# Varying an antibody against a mistletoe lectin

A lone arginine stands beside a tyrosine-rich loop on the target, the ricin B-type lectin domain of beta-galactoside-specific lectin 4 from Viscum album.

The target sequence: SEPTVRIVGRNGMNVDVRDDDFHDGNQIQLWPSKSNNDPNQLWTIKRDGTIRSNGSCLTTYGYTAGVYVMIFDCNTAVREATIWQIWGNGTIINPRSNLALAASSGIKGTTLTVQTLDYTLGQGWLAG

The starting antibody Fv: VH: QITLKESGPTLVKPTQTLTLTCTFSGFSLTTGVLSVSWIRQPPGKALEWLASILTSDQKFYNPSLKSRLTVTKDTSKNQVVLTMTNMDPVDTATYYCARTRWEIIDYWGQGTLVTVSS VL: DIQMTQSPSSLSTSVGDRVTITCRASQDISDILAWYQQKPGKAPKLLIYDADKLQSGVASRFSGSGSGTDFTFTISSLQPEDVATYFCQQSFDFPWTFGQGTKLEIK

This is the structural model for those sequences.
Amino acid sequence: SEPTVRIVGRNGMNVDVRDDDFHDGNQIQLWPSKSNNDPNQLWTIKRDGTIRSNGSCLTTYGYTAGVYVMIFDCNTAVREATIWQIWGNGTIINPRSNLALAASSGIKGTTLTVQTLDYTLGQGWLAG
Amino acid sequence: QITLKESGPTLVKPTQTLTLTCTFSGFSLTTGVLSVSWIRQPPGKALEWLASILTSDQKFYNPSLKSRLTVTKDTSKNQVVLTMTNMDPVDTATYYCARTRWEIIDYWGQGTLVTVSS
Amino acid sequence: DIQMTQSPSSLSTSVGDRVTITCRASQDISDILAWYQQKPGKAPKLLIYDADKLQSGVASRFSGSGSGTDFTFTISSLQPEDVATYFCQQSFDFPWTFGQGTKLEIK
Repeated sequence: SEPTVRIVGRNGMNVDVRDDDFHDGNQIQLWPSKSNNDPNQLWTIKRDGTIRSNGSCLTTYGYTAGVYVMIFDCNTAVREATIWQIWGNGTIINPRSNLALAASSGIKGTTLTVQTLDYTLGQGWLAG
Repeated sequence: QITLKESGPTLVKPTQTLTLTCTFSGFSLTTGVLSVSWIRQPPGKALEWLASILTSDQKFYNPSLKSRLTVTKDTSKNQVVLTMTNMDPVDTATYYCARTRWEIIDYWGQGTLVTVSS
Repeated sequence: DIQMTQSPSSLSTSVGDRVTITCRASQDISDILAWYQQKPGKAPKLLIYDADKLQSGVASRFSGSGSGTDFTFTISSLQPEDVATYFCQQSFDFPWTFGQGTKLEIK
């Protein structure tokens, strides 16, 4: 009921916690699939609207288009910054801002941001 | 205690480059969701956001001025530097640096008046 | 750019009176709006964020409401120390923009 999955987007690359570093504020990047099961590419889709890797939350820095997405402690983050909706068309939306999770470049290591919804490949994700 | 202070020249001539330094204490730009923003206020006019630099080093600029603005930070010195090229008398204003947490501007420096005249 | 229009531009009223200032955004900004107080010669001070949330340490006589394009800032009972200019500001989209301000004076 709360599956743990890879979230795969443009160029077949994953939503990835940069460098396996789960300190608060660390950036989320686009990165090729790893051959191991390190937790930094594994995301639990929670019923409460959070998306969690290694117990920490996918979190937008803010509600302005273009700001980065990071890993952050679920209990100390601003609640609304940790809430996401996964739409059937592959869009992942932060409802508070109505902004979509985006990879603005298809180059590995690209930091993920929230952007105005534009239905491009950079905003198309497959979660499980 | 969180403080920010602007320093730099108070008088510049037209066409010169303005460089302002924001020195802050009580927080750092090393982790978390903090940023520093530059805002100016021409005499008797509305505040105008100029630029923001985030802990991640991501930078945002007011599009009307972006060709003239550069913002950088030195996290070891707790400093943020704004550079604005090709100054004109219309750029006369009080310049503020301010801390932003989660896109909420919660602490402001005292401001520094920069006058642009020949 | 999102234009923020405040009304009125100035206001003169008595100690103890209820003060209402409005701010209109040129497009829907949800509730991503802040109110600031600026006393002469001083930097702005944050009072309200997210349209209706009171900043820590701010007196409870200050409040805000609204969503979308129309926002209201209220002082429930004006005090002498509340003489200032008040600004709204949106952080929904870049560039972040401010209202032109409302100058509040005591009769």

Every structure and change in binding here was computed, not measured. Antibody residues are marked VH or VL, and unmarked ones belong to the target. Numbering is sequential along each chain. Each round modified the incumbent, the best design so far, and was compared with it.

## Round 1: VH F60S, VL D93Y and VL F94H

Predicted binding for the variant with VH F60S, VL D93Y and VL F94H was weaker than for the start. The substitutions lay in CDR-H2 and CDR-L3, but neither design could be placed reliably on the target, so contacts offered no explanation.

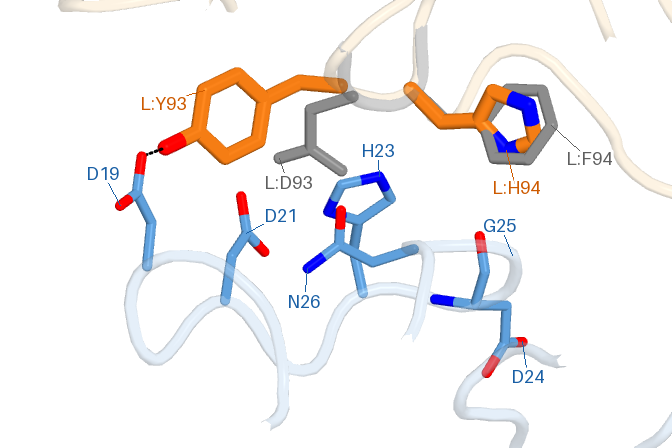
VL F94H and VL D93Y near D19, D21 and H23 to N26, with the old binder overlaid on the new pose, old side chains gray, new ones orange and target residues blue. In every panel, a dashed line is a polar contact in that particular model; the text counts only contacts that most of the models share.

## Round 2: VL S30L

For VL S30L, the prediction was greatly enhanced binding. The antibody now took a well-defined position, with this CDR-L1 leucine against S97. The larger, nonpolar side chain probably covered surface that serine could not. This variant became the incumbent.

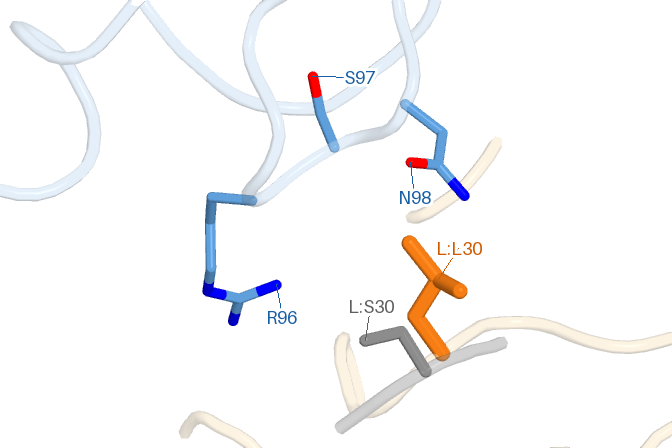
VL S30L with R96, S97 and N98.

## Round 3: VH Q58T

The binder bearing VH Q58T was predicted to engage less tightly than the incumbent. In CDR-H2, glutamine had hydrogen-bonded to the backbone of G66 and Y68. Threonine merely rested against Y68, probably too short to make those bonds.

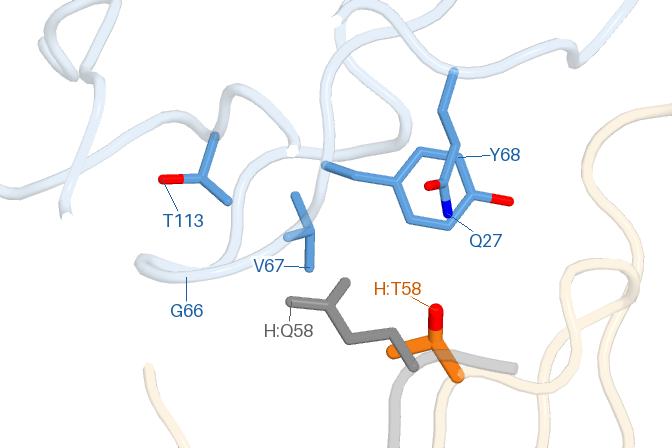
VH Q58T with Q27, G66, V67, Y68 and T113.

## Round 4: VH S56T

VH S56T sharply weakened predicted affinity. The CDR-H2 serine had sat against Q27 and Y68, but with threonine the antibody's placement became uncertain. Why an extra methyl group cost so much was unclear.

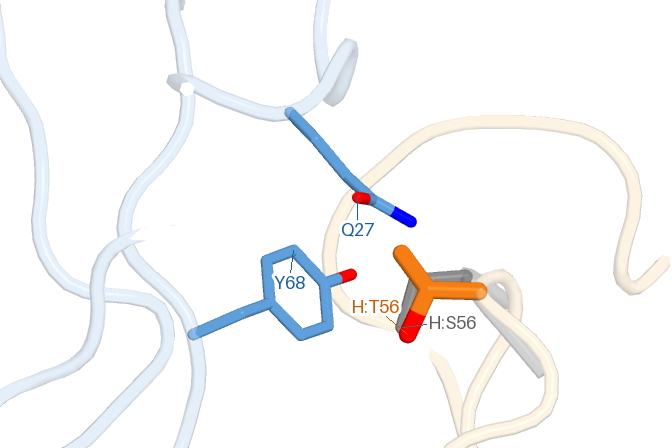
VH S56T with Q27 and Y68.

## Round 5: VL L30D

Computed binding strength for VL L30D was far below the incumbent's. Aspartate traded leucine's contact with S97 for a salt bridge to R96. Since serine had also fared poorly here, nonpolar bulk seemed more valuable than a charge pair.

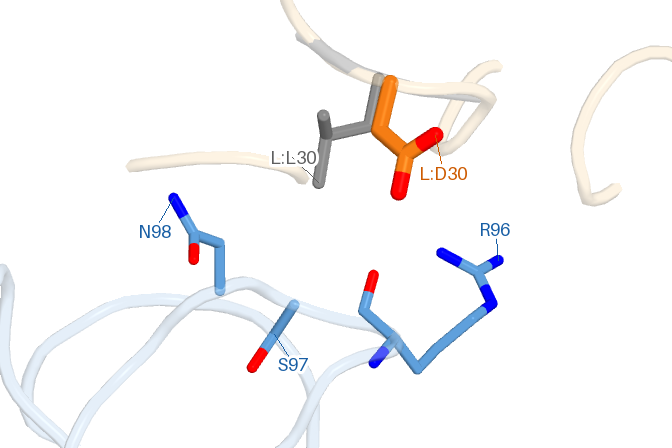
VL L30D with R96, S97 and N98.

## Round 6: VH E103L

The prediction for VH E103L was much reduced binding. This CDR-H3 glutamate had lain against Y61, G62 and T64, hydrogen-bonding to the T64 side chain and the backbone of Y63 and T64. Leucine, whose side chain cannot form such bonds, kept only the Y61 contact, and the antibody shifted.

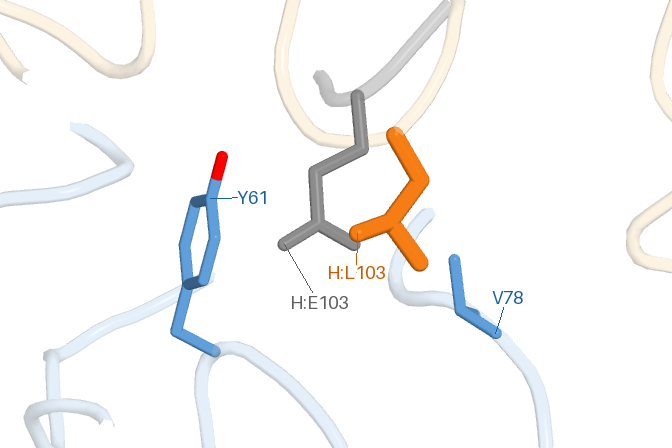
VH E103L with Y61 and V78, the old binder overlaid on the new pose.

## Round 7: VH L34P, VH S56I and VH E103D

With VH L34P, VH S56I and VH E103D, the binder was expected to hold far less tightly. No dependable pose remained. Proline may have disrupted the backbone hydrogen bond from VH L34 to Y61, and aspartate may have fallen short of Y63 and T64, but no substitution could be blamed individually.

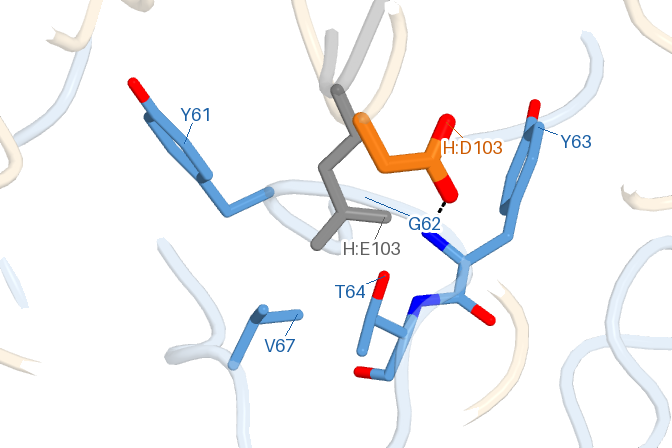
VH E103D with Y61 to T64 and V67.

## Round 8: VH T30H, VL S91T and VL W96T

Together, VH T30H, VL S91T and VL W96T greatly lowered modelled affinity and left the pose unresolved. VH T30 in CDR-H1 had made no consistent contact, whereas VL W96 and the backbone of VL S91 had hydrogen-bonded to T64. The CDR-L3 changes were therefore the likelier causes.

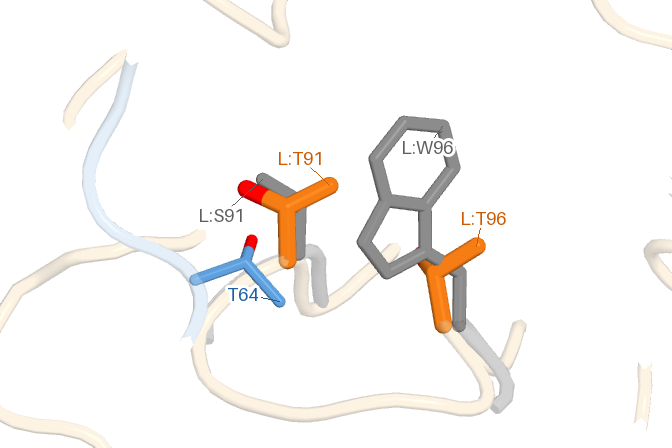
VL S91T and VL W96T with T64.

## Round 9: VH V33P, VH S56I and VL F92M

Predicted binding for VH V33P, VH S56I and VL F92M combined was stronger than the incumbent's, and all three were carried forward.

In CDR-H1, proline kept valine's contact with F72 but gave up M70 and a backbone hydrogen bond to Y61. VH I56 lay against Q27 and Y68, as serine had. In CDR-L3, phenylalanine had only grazed Y63, T64, A65 and S97, while methionine's backbone hydrogen-bonded to that of A65. The gain could not be assigned to any one change, but VH I56 was evidently tolerated in this company.

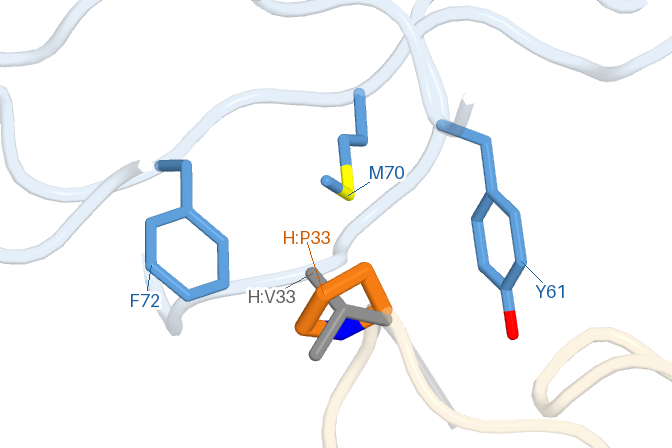
VH V33P with Y61, M70 and F72.

## Round 10: VH Q58L, VH F60S and VH E103N

For VH Q58L, VH F60S and VH E103N, the computed result was a large loss of binding. Leucine lost glutamine's bonds to G66 and Y68, and serine lost phenylalanine's contact with G66 and V67. Asparagine touched Y63 without glutamate's hydrogen bonds. Each loss could have loosened the hold on this loop.

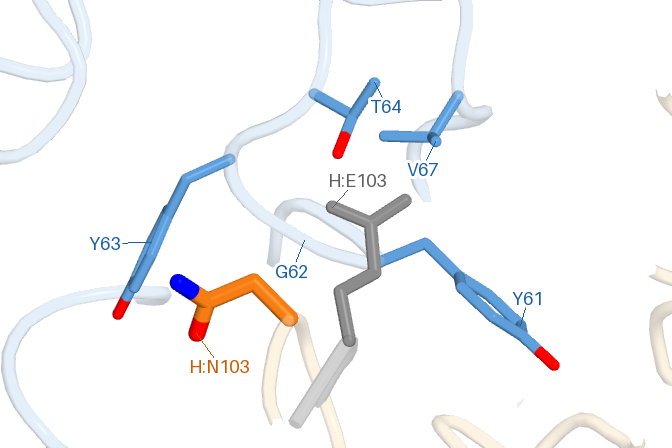
VH E103N with Y61 to T64 and V67.

## Round 11: VL F94G

The binder bearing VL F94G was predicted to engage far less tightly. The CDR-L3 ring had covered T64 and V67, while glycine scarcely reached T64. VH E103 also lost its packing against both residues, suggesting that the ring supported its neighbours too.

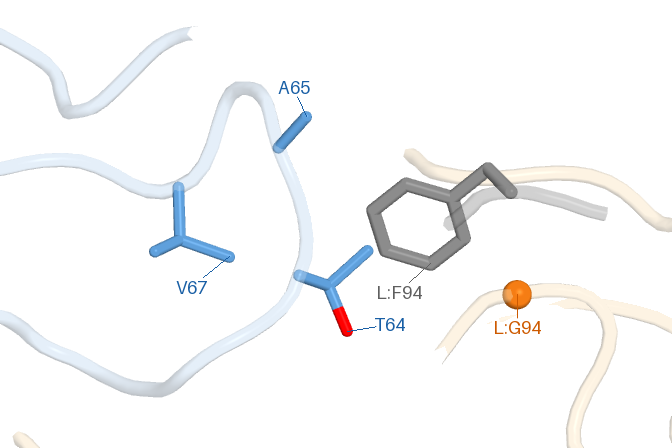
VL F94G with T64, A65 and V67.

## Round 12: VH T31K

VH T31K left predicted affinity about the same and was not kept. The CDR-H1 threonine had brushed D24, and lysine leaned on H23 instead. This apparently peripheral position accepted either.

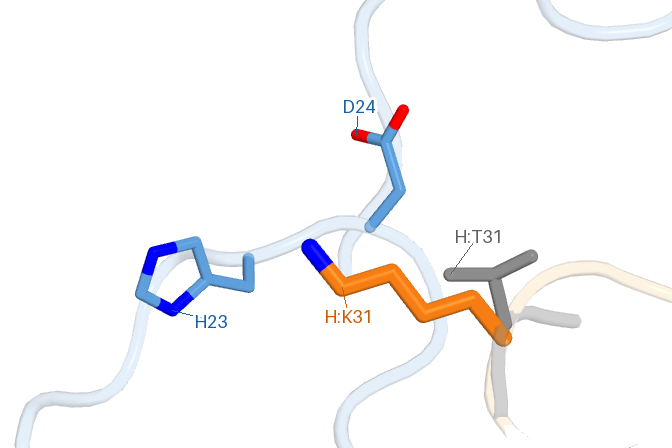
VH T31K with H23 and D24.

## Round 13: VH P33L, VL D31Y and VL M92N

Modelled binding with VH P33L, VL D31Y and VL M92N was far weaker than the incumbent's. The replaced residues had respectively touched F72, formed a salt bridge with R96 and hydrogen-bonded to A65. Removing the charge may have mattered, but the new pose was unreliable and the effects inseparable.

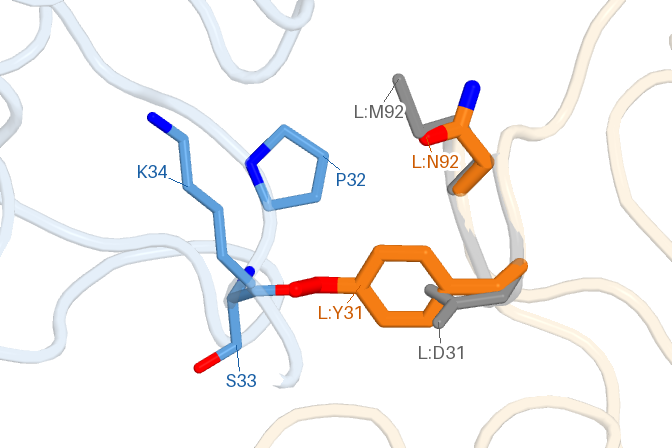
VL D31Y and VL M92N with target P32, S33 and K34, the old binder overlaid on the new pose.

## Round 14: VH I56T

The prediction for VH I56T was sharply reduced binding. Isoleucine had contacted Q27 and Y68, and threonine again left the antibody without a trustworthy placement. Both side chains branch at the beta carbon, so branching alone could not explain the result.

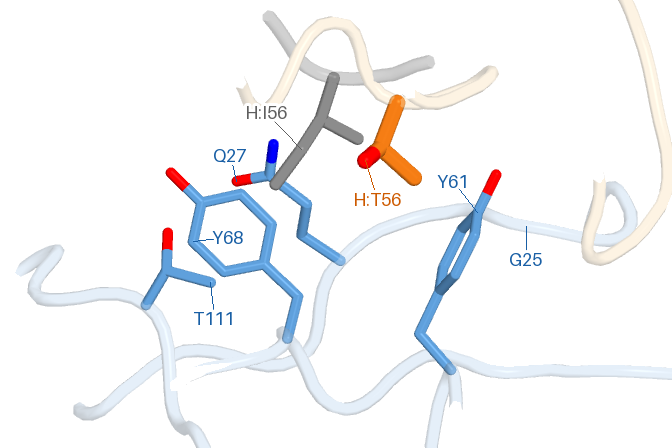
VH I56T with G25, Q27, Y61, Y68 and T111.

## Round 15: VH L34E

The binder with VH L34E was expected to engage about as tightly as the incumbent, which stayed. Both residues hydrogen-bonded to Y61 through the CDR-H1 backbone, which probably explained why such different side chains scarcely differed in effect.

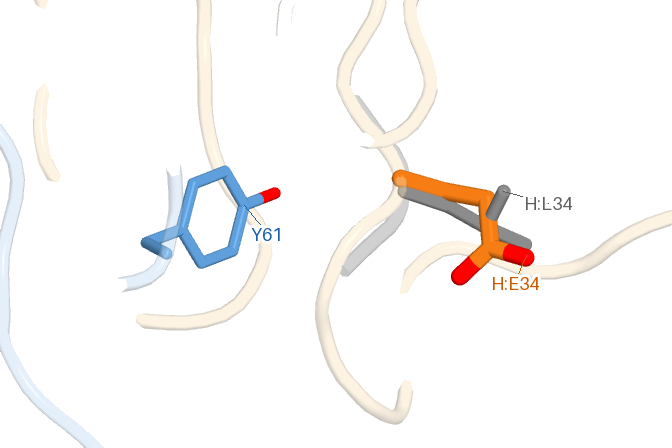
VH L34E with Y61.

## Round 16: VH T100L

VH T100L improved predicted affinity and was kept. The CDR-H3 threonine had made no lasting target contact, and leucine only skimmed Y61. However, VH S35 gained a hydrogen bond to Y61, VH E103 settled against the same tyrosine, and VL W96 pressed against T64. Leucine may have helped indirectly, by supporting the surrounding loops.

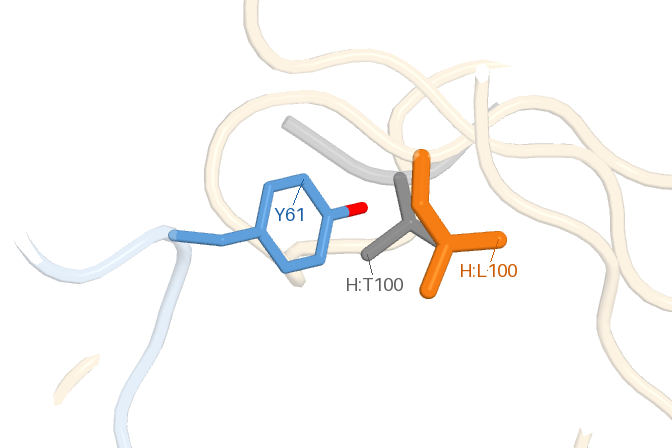
VH T100L with Y61.

## Round 17: VH S35G, VH Q58K and VH L100G

Computed binding strength for VH S35G, VH Q58K and VH L100G together was lower than the incumbent's. VH G35 still bonded to Y61, through its backbone, and VH G100 still grazed that residue. Lysine lost glutamine's bonds to G66 and Y68, and VH T55 lost its bond to Y68. These losses plausibly contributed, though no substitution was isolated.

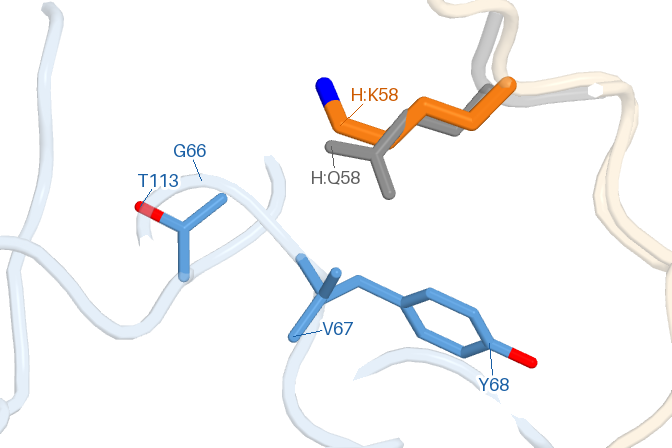
VH Q58K with G66, V67, Y68 and T113.

## The final design

The round 16 variant was the best overall, with far stronger predicted binding than the start. It carried VH V33P, VH S56I, VH T100L, VL S30L and VL F92M.

Its sequence: VH: QITLKESGPTLVKPTQTLTLTCTFSGFSLTTGPLSVSWIRQPPGKALEWLASILTIDQKFYNPSLKSRLTVTKDTSKNQVVLTMTNMDPVDTATYYCARLRWEIIDYWGQGTLVTVSS VL: DIQMTQSPSSLSTSVGDRVTITCRASQDILDILAWYQQKPGKAPKLLIYDADKLQSGVASRFSGSGSGTDFTFTISSLQPEDVATYFCQQSMDFPWTFGQGTKLEIK

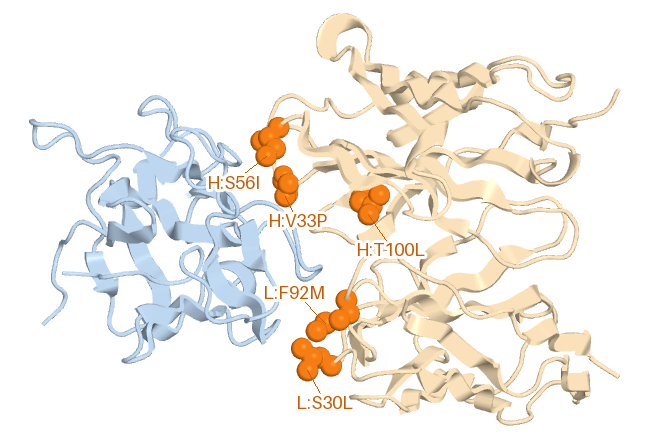
The final complex, with the target pale blue, the binder pale orange and side chains that differ from the start as orange spheres.

## What this target wants

The predictions favored hydrogen bonds to the loop from Y61 to Y68, especially from the long polar side chains of VH E103 and VH Q58, which reached its backbone. VH S35, VH T55, VL W96 and the backbones of VL S91 and VL M92 added further bonds.

Around these, they favored nonpolar bulk: VL F94 over T64 and V67, VL L30 against S97, and VH L100 near Y61. VH P33 met F72 and VH I56 met Q27 and Y68, though their benefit was seen only in combination with VL M92. In the final model, VH W102, never varied, covered the hydrophobic patch around M70, F72 and V78, while the acidic VL D31 and VL D50 paired with R96.

The predictions argued against threonine at VH 56, shortening VH Q58, replacing VH E103, removing the VL F94 ring, and small polar residues at VL 30, even one that formed a salt bridge.